# Reading an antibody interface on HypA, one mutation at a time

The target is the hydrogenase maturation factor HypA from bacteria, a protein that helps supply nickel to hydrogenase enzymes. The binder is an antibody Fv, one heavy-chain and one light-chain variable domain. Residue numbers run sequentially along each chain, so they may differ from standard antibody numbering.

Target: MHELSLAMDLVEQLTEVAARENASAVTGIHVVIGAMSGVERIPFEFAFPEAARNTPMEGAVLNIEEVPVVIRCSDCCLETEIHNLLMVCPWCNSVSVEVIQGKEFIIKSMEIR

The site is mostly loop. Its centre is the stretch from Ile82 to Val95, which mixes greasy side chains (Leu85, Leu86, Met87, Val88) with polar ones (His83, Asn84, Asn93) and exposed backbone. Beside it lie a second loop, Ala35 to Glu40, the strand residues Val97 and Val99, and the start of the N-terminal helix. Glu3 and Glu40 add negative charge.

Starting design: VH: DVQLQESGPSLVKPSQTLSLTCSVTGDSISSGLWSWIRKFPGNRLEYMGYVHYSGKTNYNPSLKSRISITRDTSKNQYYLDLNSVTTEDTATYYCANGDLEYWGQGTLVTVSA VL: DIVLTQSPATLSVTPGNSVSLSCRASQSVNIPAHWYQQKSHESPRLLIKYADTRVSGIPSRFRGRGRGTRFRLSINSVETEDFGMYFCQQISNGIATFGGGTKLEIK

Backbone model:
Amino acid sequence: MHELSLAMDLVEQLTEVAARENASAVTGIHVVIGAMSGVERIPFEFAFPEAARNTPMEGAVLNIEEVPVVIRCSDCCLETEIHNLLMVCPWCNSVSVEVIQGKEFIIKSMEIR
Amino acid sequence: DVQLQESGPSLVKPSQTLSLTCSVTGDSISSGLWSWIRKFPGNRLEYMGYVHYSGKTNYNPSLKSRISITRDTSKNQYYLDLNSVTTEDTATYYCANGDLEYWGQGTLVTVSA
Amino acid sequence: DIVLTQSPATLSVTPGNSVSLSCRASQSVNIPAHWYQQKSHESPRLLIKYADTRVSGIPSRFRGRGRGTRFRLSINSVETEDFGMYFCQQISNGIATFGGGTKLEIK
Repeated sequence: MHELSLAMDLVEQLTEVAARENASAVTGIHVVIGAMSGVERIPFEFAFPEAARNTPMEGAVLNIEEVPVVIRCSDCCLETEIHNLLMVCPWCNSVSVEVIQGKEFIIKSMEIR
Repeated sequence: DVQLQESGPSLVKPSQTLSLTCSVTGDSISSGLWSWIRKFPGNRLEYMGYVHYSGKTNYNPSLKSRISITRDTSKNQYYLDLNSVTTEDTATYYCANGDLEYWGQGTLVTVSA
Repeated sequence: DIVLTQSPATLSVTPGNSVSLSCRASQSVNIPAHWYQQKSHESPRLLIKYADTRVSGIPSRFRGRGRGTRFRLSINSVETEDFGMYFCQQISNGIATFGGGTKLEIK
């Protein structure tokens, strides 16, 4: 399962961080998931408890922040959320845009004991 | 909820202008992008173009000399005009919002002598 | 001009089996392709955006993947409600381009 593999990789990474911080447990994890990341929130939430079994993350509260796609327009230089699939600047109608947010699958923070 | 509804003639003669109206409810066309798409016999989809809320337009180059998309914000409607039609313009015409998530039910327009 | 080529044109399958639909772009695309379903007498329905992100309410048996020039839509354990047309879409310069479609039909 794709989401289980992602959860297991996350748990392995956080176990290493917890060890460096001399933590006995991780009690909370804040994950950012972008709209363009390819990670689905609900399947990931379902997979995480299994990945965390018998690790310092067992029983940790998983907090997920979903972030939208944000573009920077090359013509008007504004950064804005984009809600059209045509990838057009909503302000000046430029097609010259760069995606600057929405691809994330990252750990923003964790809480330790 | 956003709803879009196409209206206009179902039969148009060659060389005439095909004119369609999209009526929008549940959202204002004073923001966003508003699109026209058509489906030919044989299930080929063609994106025709959009009107930006500012009144600016972007058209498929294959149609650029024949297409006009306009709007009337007081009626919350936008329009398609396709000039100099031929039998090759026979298709089901859809209006849709800029993210192509909300579509009208489509209207079949036949171009025939 | 970017051309999207979908294959196969028709895919006959018995319900319960899994299928994979292919979409190939003639040039690399910057924005990952989107996927639509269209059943008979209905408007197109957005299934997958950005190659692999399911739209809310789309069953988990639909999965997308790909980047650049190659995109695939997989349907695990096809159900009778899944039969219909499937289109991939890319965007360039504010204009959408659709593939020619794959008809998924009962064997």

Nobody has measured binding here: every structure and every effect described below is the output of a prediction model. Each new design changes the working design, meaning the best one so far, and replaces it only if it is predicted to be better.

## 1. Heavy-chain Y53F

Tyr53 sits in CDR-H2. The mutation removes its hydroxyl and keeps the aromatic ring. The model gives the starting design no reliable placement on the target, so the contacts of Tyr53 cannot be stated.

Predicted binding is essentially unchanged, and the working design stays as it is. Phe53 has no dependable placement either. The contacts cannot explain the result, though the change itself is small: one polar group lost, the ring retained.

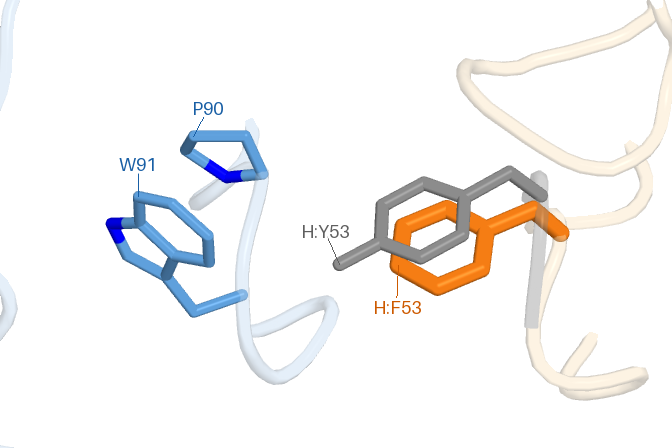
Heavy-chain Y53F with target residues Pro90 and Trp91; the old side chain is gray, the new one orange and the target's residues blue. The close-ups each come from a single predicted structure, whose polar contacts are dashed; the discussion ignores those that don't recur across predictions.

## 2. Light-chain Y50I

Tyr50 of the light chain lies in CDR-L2. Isoleucine replaces a large aromatic side chain that carries a hydroxyl with a smaller, purely aliphatic one. The old contacts are again unknown.

This mutation is predicted to weaken binding, so Tyr50 stays. Ile50 brings no reliable placement. Losing aromatic surface and a polar group may be the cause, but no contacts are available to test that idea.

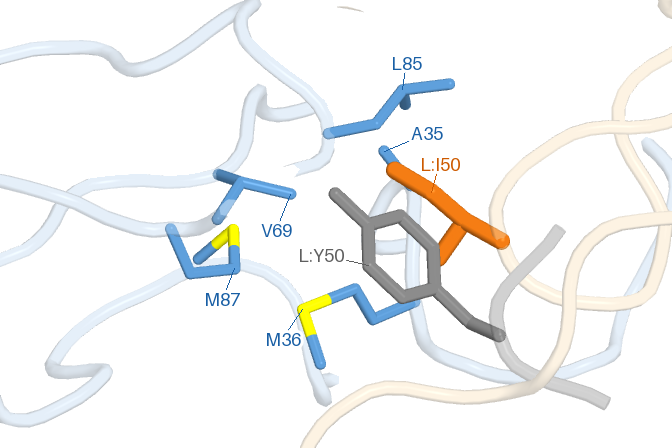
Light-chain Y50I with target residues Ala35, Met36, Val69, Leu85 and Met87.

## 3. Heavy-chain K56G

Lys56 is also in CDR-H2. Glycine removes its long, positively charged side chain entirely. What Lys56 touches in the working design is not known.

The change is predicted to improve binding, and Gly56 is carried forward. The model now places the antibody on the target with confidence, yet Gly56 itself makes only marginal contact with the target's Asn93. The benefit therefore probably comes from removing a bulky charged chain rather than from any new contact.

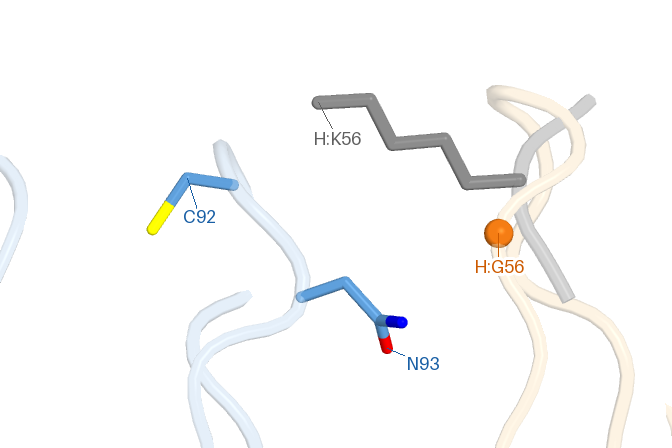
Heavy-chain K56G with target residues Cys92 and Asn93.

## 4. Heavy-chain Y50V

With a placed complex, contacts can be read directly. Heavy-chain Tyr50, in CDR-H2, packs against the target's Leu86, Val88 and Asn93 and also hydrogen-bonds to Asn93. Valine is much smaller and has no hydroxyl.

The complex is predicted to be severely destabilized, and Tyr50 is kept. The reliable placement disappears with Val50. A likely reason is that valine can supply neither the broad aromatic surface nor the hydrogen bond.

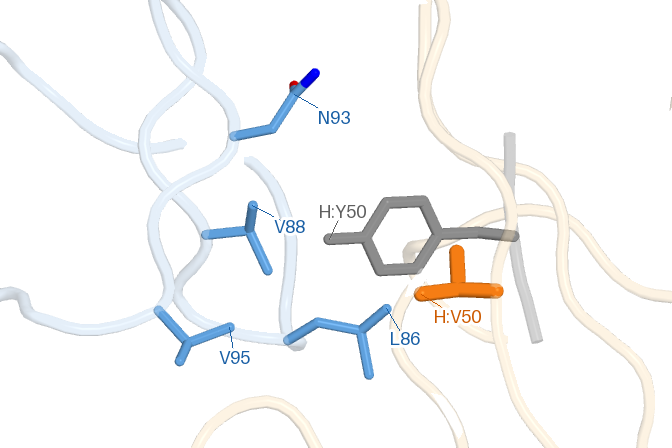
Heavy-chain Y50V with target residues Leu86, Val88, Asn93 and Val95.

## 5. Light-chain I91L

Ile91 is in CDR-L3, where it packs against the target's Leu85 and Leu86. Leucine has the same size and the same greasy character, but it branches at a different point.

The modelled interaction gets weaker, so Ile91 remains. Leu91 leaves the complex without a confident placement. Side-chain shape may matter here, but the contacts do not settle the question.

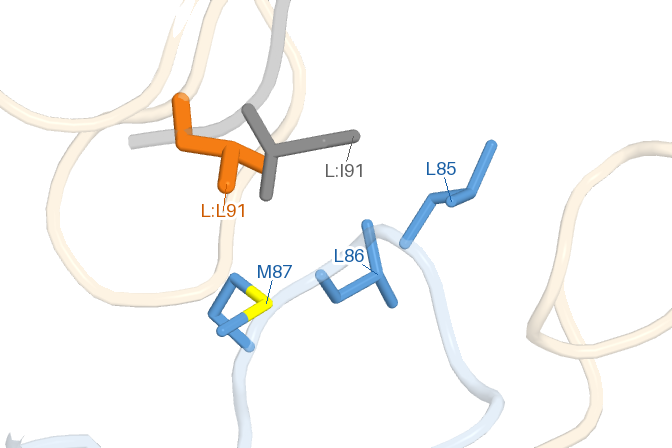
Light-chain I91L with target residues Leu85, Leu86 and Met87.

## 6. Heavy-chain D99G

Asp99 lies in CDR-H3 and makes only slight contact with the target's His83, Asn84 and Leu85. Glycine strips away its side chain, and the negative charge with it.

Despite those modest contacts, the mutation is expected to reduce affinity greatly. It is not adopted. No reliable placement survives, which suggests that the acidic side chain contributes more than its contacts in this model reveal.

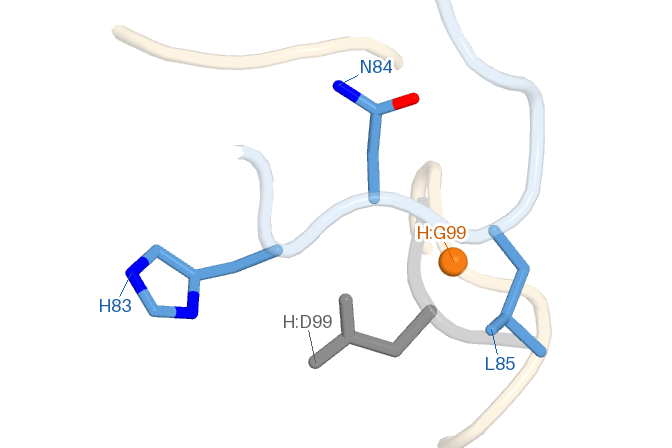
Heavy-chain D99G, with the variant laid onto the earlier design's pose, and target residues His83, Asn84 and Leu85.

## 7. Light-chain R54G

Arg54, in CDR-L2, forms a salt bridge with the target's Glu40. Glycine cannot form one.

Even so, the model predicts no real change in binding, and Arg54 stays in the working design. Gly54 keeps no steady contact with the target. Elsewhere, the side chain of heavy-chain His52 gains a hydrogen bond to the backbone of Cys89, which may offset part of the loss.

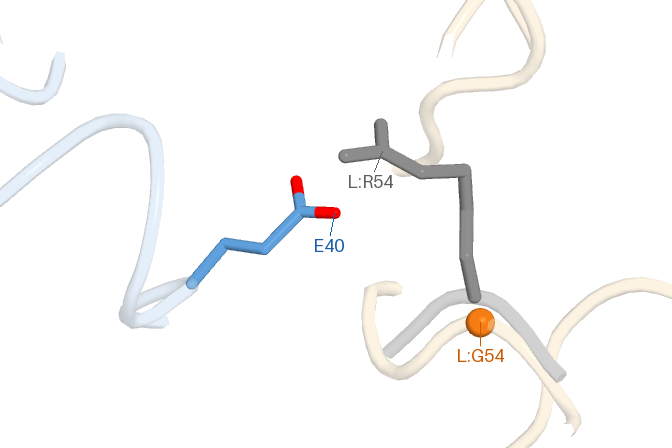
Light-chain R54G with target residue Glu40.

## 8. Light-chain I91T

This design returns to Ile91 in CDR-L3, still packed against the target's Leu85 and Leu86. Threonine is slightly smaller, and it carries a hydroxyl.

The mutation is predicted to strengthen binding, and Thr91 enters the working design. It packs against Leu85, Leu86 and Met87, and its side chain hydrogen-bonds to the backbone of Leu86. Light-chain Asp52 loses a hydrogen bond to the backbone of Val39. The gain plausibly comes from adding polarity without giving up the packing, something leucine could not offer.

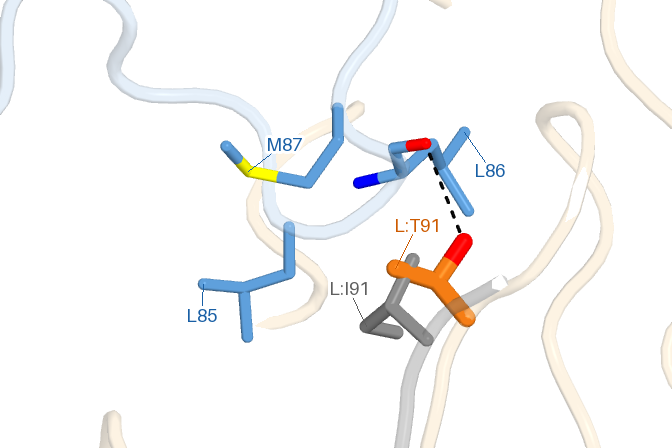
Light-chain I91T with target residues Leu85, Leu86 and Met87.

## 9. Heavy-chain S35E

Ser35, in CDR-H1, makes marginal contact with the target's Leu86. Glutamate is longer and negatively charged.

The mutation is predicted to impair binding, and Ser35 is retained. Glu35 touches Leu86 no better than serine did. Nearby, heavy-chain Leu33 loses its packing against Leu86, and light-chain Thr91 loses Met87 and swaps its hydrogen bond from the backbone of Leu86 to that of Leu85. Heavy-chain Tyr53 does gain a hydrogen bond to the backbone of Pro90. A charged group beside a greasy leucine is a probable source of the trouble.

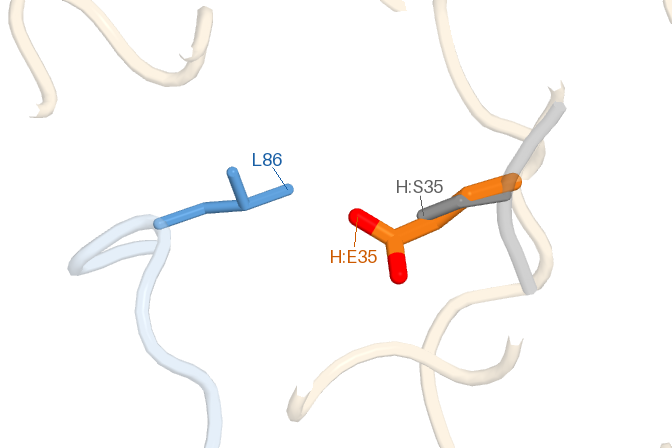
Heavy-chain S35E with target residue Leu86.

## 10. Heavy-chain H52L

His52, in CDR-H2, hydrogen-bonds through its side chain to the backbone of the target's Cys89 and Pro90, and packs against Asn93. Leucine can pack but cannot form those bonds.

Predicted binding barely moves, and His52 stays. Leu52 packs against Pro90 and Asn93. Several light-chain contacts shift too: Arg63 loses its salt bridge with Glu40, for example, while Arg54 now packs against that residue. Greasy packing may compensate for the lost hydrogen bonds, though the wider rearrangement makes this uncertain.

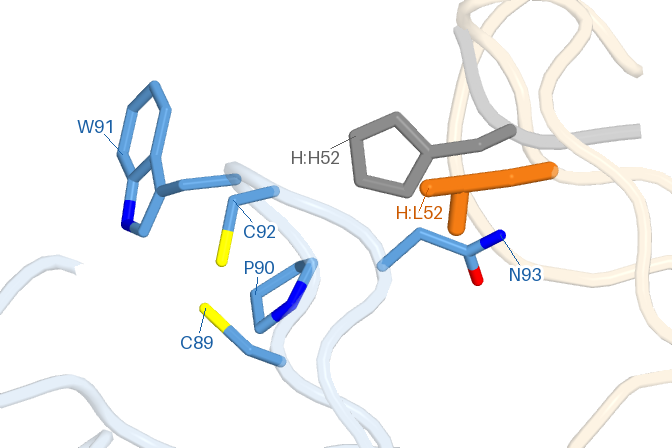
Heavy-chain H52L with target residues Cys89, Pro90, Trp91, Cys92 and Asn93.

## 11. Heavy-chain T57W

Thr57, at the far end of CDR-H2, makes slight contact with the target's Asn93. Tryptophan is far larger and aromatic.

The model sees no meaningful difference, so Thr57 is kept. The new contact is a hydrogen bond from the backbone of Trp57 to Asn93, while heavy-chain Leu33 and light-chain Lys49 lose packing against Leu86 and Leu85 respectively. The big ring itself appears to find little to hold.

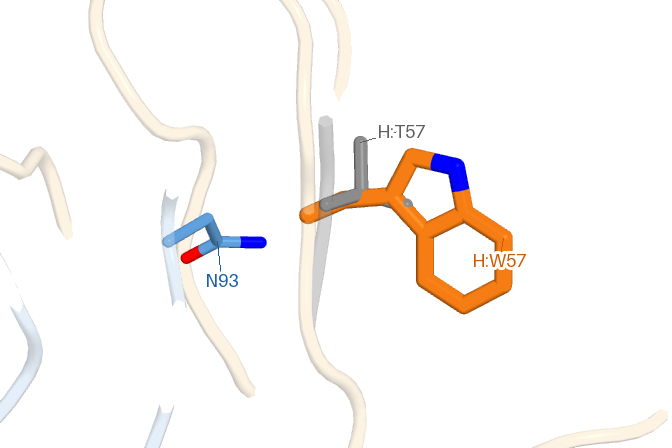
Heavy-chain T57W with target residue Asn93.

## 12. Heavy-chain D99P

Asp99 of CDR-H3 comes up again, now packing against the target's His83. Proline removes the charge and also stiffens the backbone.

Binding is predicted to weaken dramatically, and Asp99 remains. The confident placement is lost, as it was with glycine. Both replacements lack the acidic group, so its loss is the simplest shared explanation.

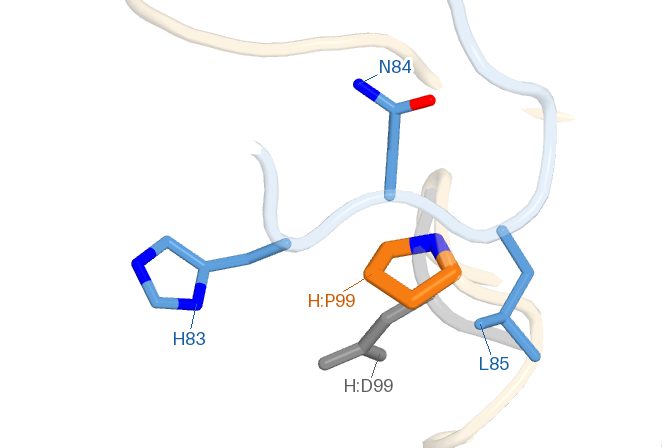
Heavy-chain D99P, with the variant laid onto the earlier design's pose, and target residues His83, Asn84 and Leu85.

## 13. Light-chain G94K

Gly94, in CDR-L3, lies close to the target's Leu86, Val88 and Val95 but makes only faint contact with them. Lysine adds a long, positively charged chain.

The complex is expected to lose a great deal of affinity, and Gly94 is kept. No reliable placement remains. Bulk and charge facing three greasy residues probably account for it.

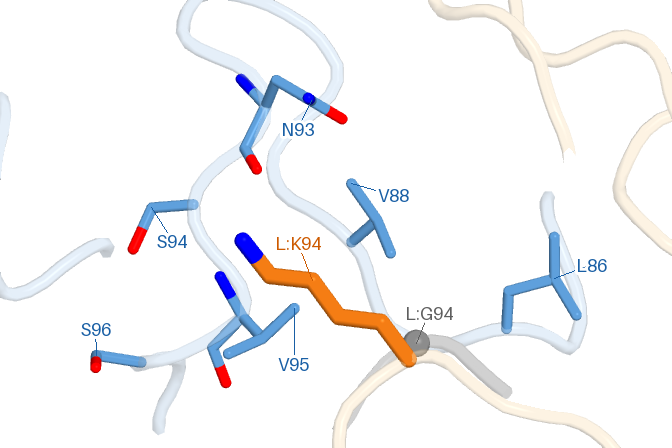
Light-chain G94K, with the variant laid onto the earlier design's pose, and target residues Leu86, Val88, Asn93, Ser94, Val95 and Ser96.

## 14. Light-chain I31Y

Ile31, in CDR-L1, packs against the target's Met36 and Met87. Tyrosine is larger and aromatic.

The mutation is predicted to stabilize the complex, and Tyr31 is carried forward. It keeps both methionines and adds Val99. Heavy-chain Tyr53 also gains a hydrogen bond to the backbone of Trp91, and light-chain Asp52 now packs against Glu40. The larger ring probably helps by covering more of the greasy surface.

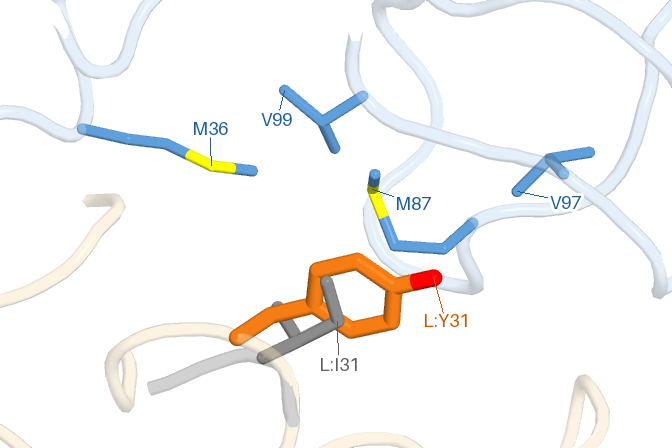
Light-chain I31Y with target residues Met36, Met87, Val97 and Val99.

## 15. Light-chain D52S

Asp52, in CDR-L2, packs against the target's Gly38 and Glu40, and its side chain hydrogen-bonds to the backbone of Val39. Serine is smaller and uncharged.

The modelled interaction gets stronger, and Ser52 joins the working design, although it keeps only the packing against Gly38. Since contacts are lost, relief of repulsion between two negative charges, Asp52 and the target's Glu40, is the likelier explanation.

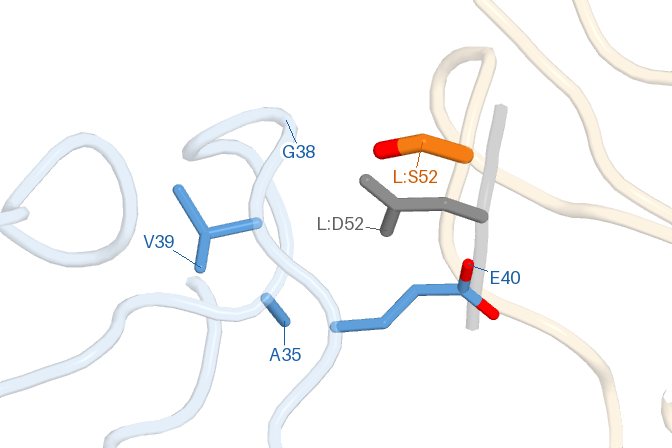
Light-chain D52S with target residues Ala35, Gly38, Val39 and Glu40.

## The final design

The best design overall carries heavy-chain K56G and light-chain I91T/I31Y/D52S. It is predicted to bind far better than the starting design, with a confident interface.

Final design: VH: DVQLQESGPSLVKPSQTLSLTCSVTGDSISSGLWSWIRKFPGNRLEYMGYVHYSGGTNYNPSLKSRISITRDTSKNQYYLDLNSVTTEDTATYYCANGDLEYWGQGTLVTVSA VL: DIVLTQSPATLSVTPGNSVSLSCRASQSVNYPAHWYQQKSHESPRLLIKYASTRVSGIPSRFRGRGRGTRFRLSINSVETEDFGMYFCQQTSNGIATFGGGTKLEIK

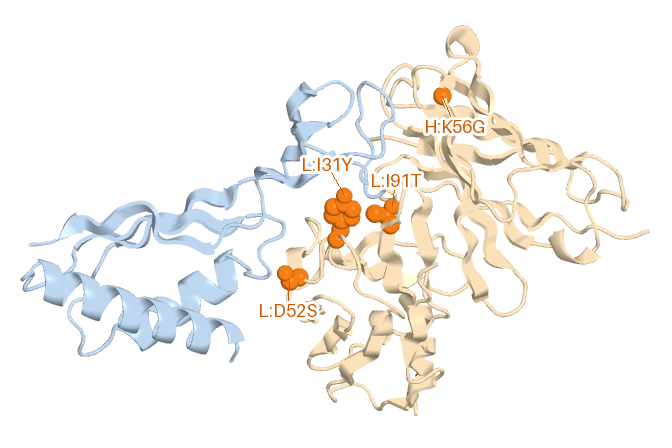
The whole final complex, with the target in pale blue, the binder in pale orange and the side chains that differ from the start as orange spheres.

## What this target wants from a binder

The predictions favor a binder that grips the Leu85–Val88 stretch with packing and hydrogen bonds together. Heavy-chain position 50 wants a tyrosine, which packs there and bonds to Asn93; valine is too little. Light-chain position 91 favors a small side chain that is both greasy and polar: threonine beats isoleucine, and leucine falls short of isoleucine. Light-chain position 31 favors a broad aromatic ring against Met87 and Val99.

Heavy-chain position 99 favors aspartate, which in the final model packs against His83 and hydrogen-bonds to the backbone of Asn84. Neither glycine nor proline substitutes for it. Light-chain Tyr50 also seems worth keeping, since it packs against Ala35, Met36 and Val69 in the final model, though only isoleucine was tried in its place.

Near Glu3 and Glu40, the predictions favor positive or neutral side chains over negative ones. Light-chain Arg63 bridges both glutamates in the final model. Arg54 bridges Glu40 as well, yet its loss cost little when tested, so no single salt bridge there should be assumed essential.

Heavy-chain positions 52, 53 and 57 look tolerant of the single changes tried. What to avoid is charge or bulk where the fit is close and greasy: glutamate at heavy-chain 35, and lysine at light-chain 94. Glycine also beats lysine at heavy-chain 56, although the contacts there leave the reason open.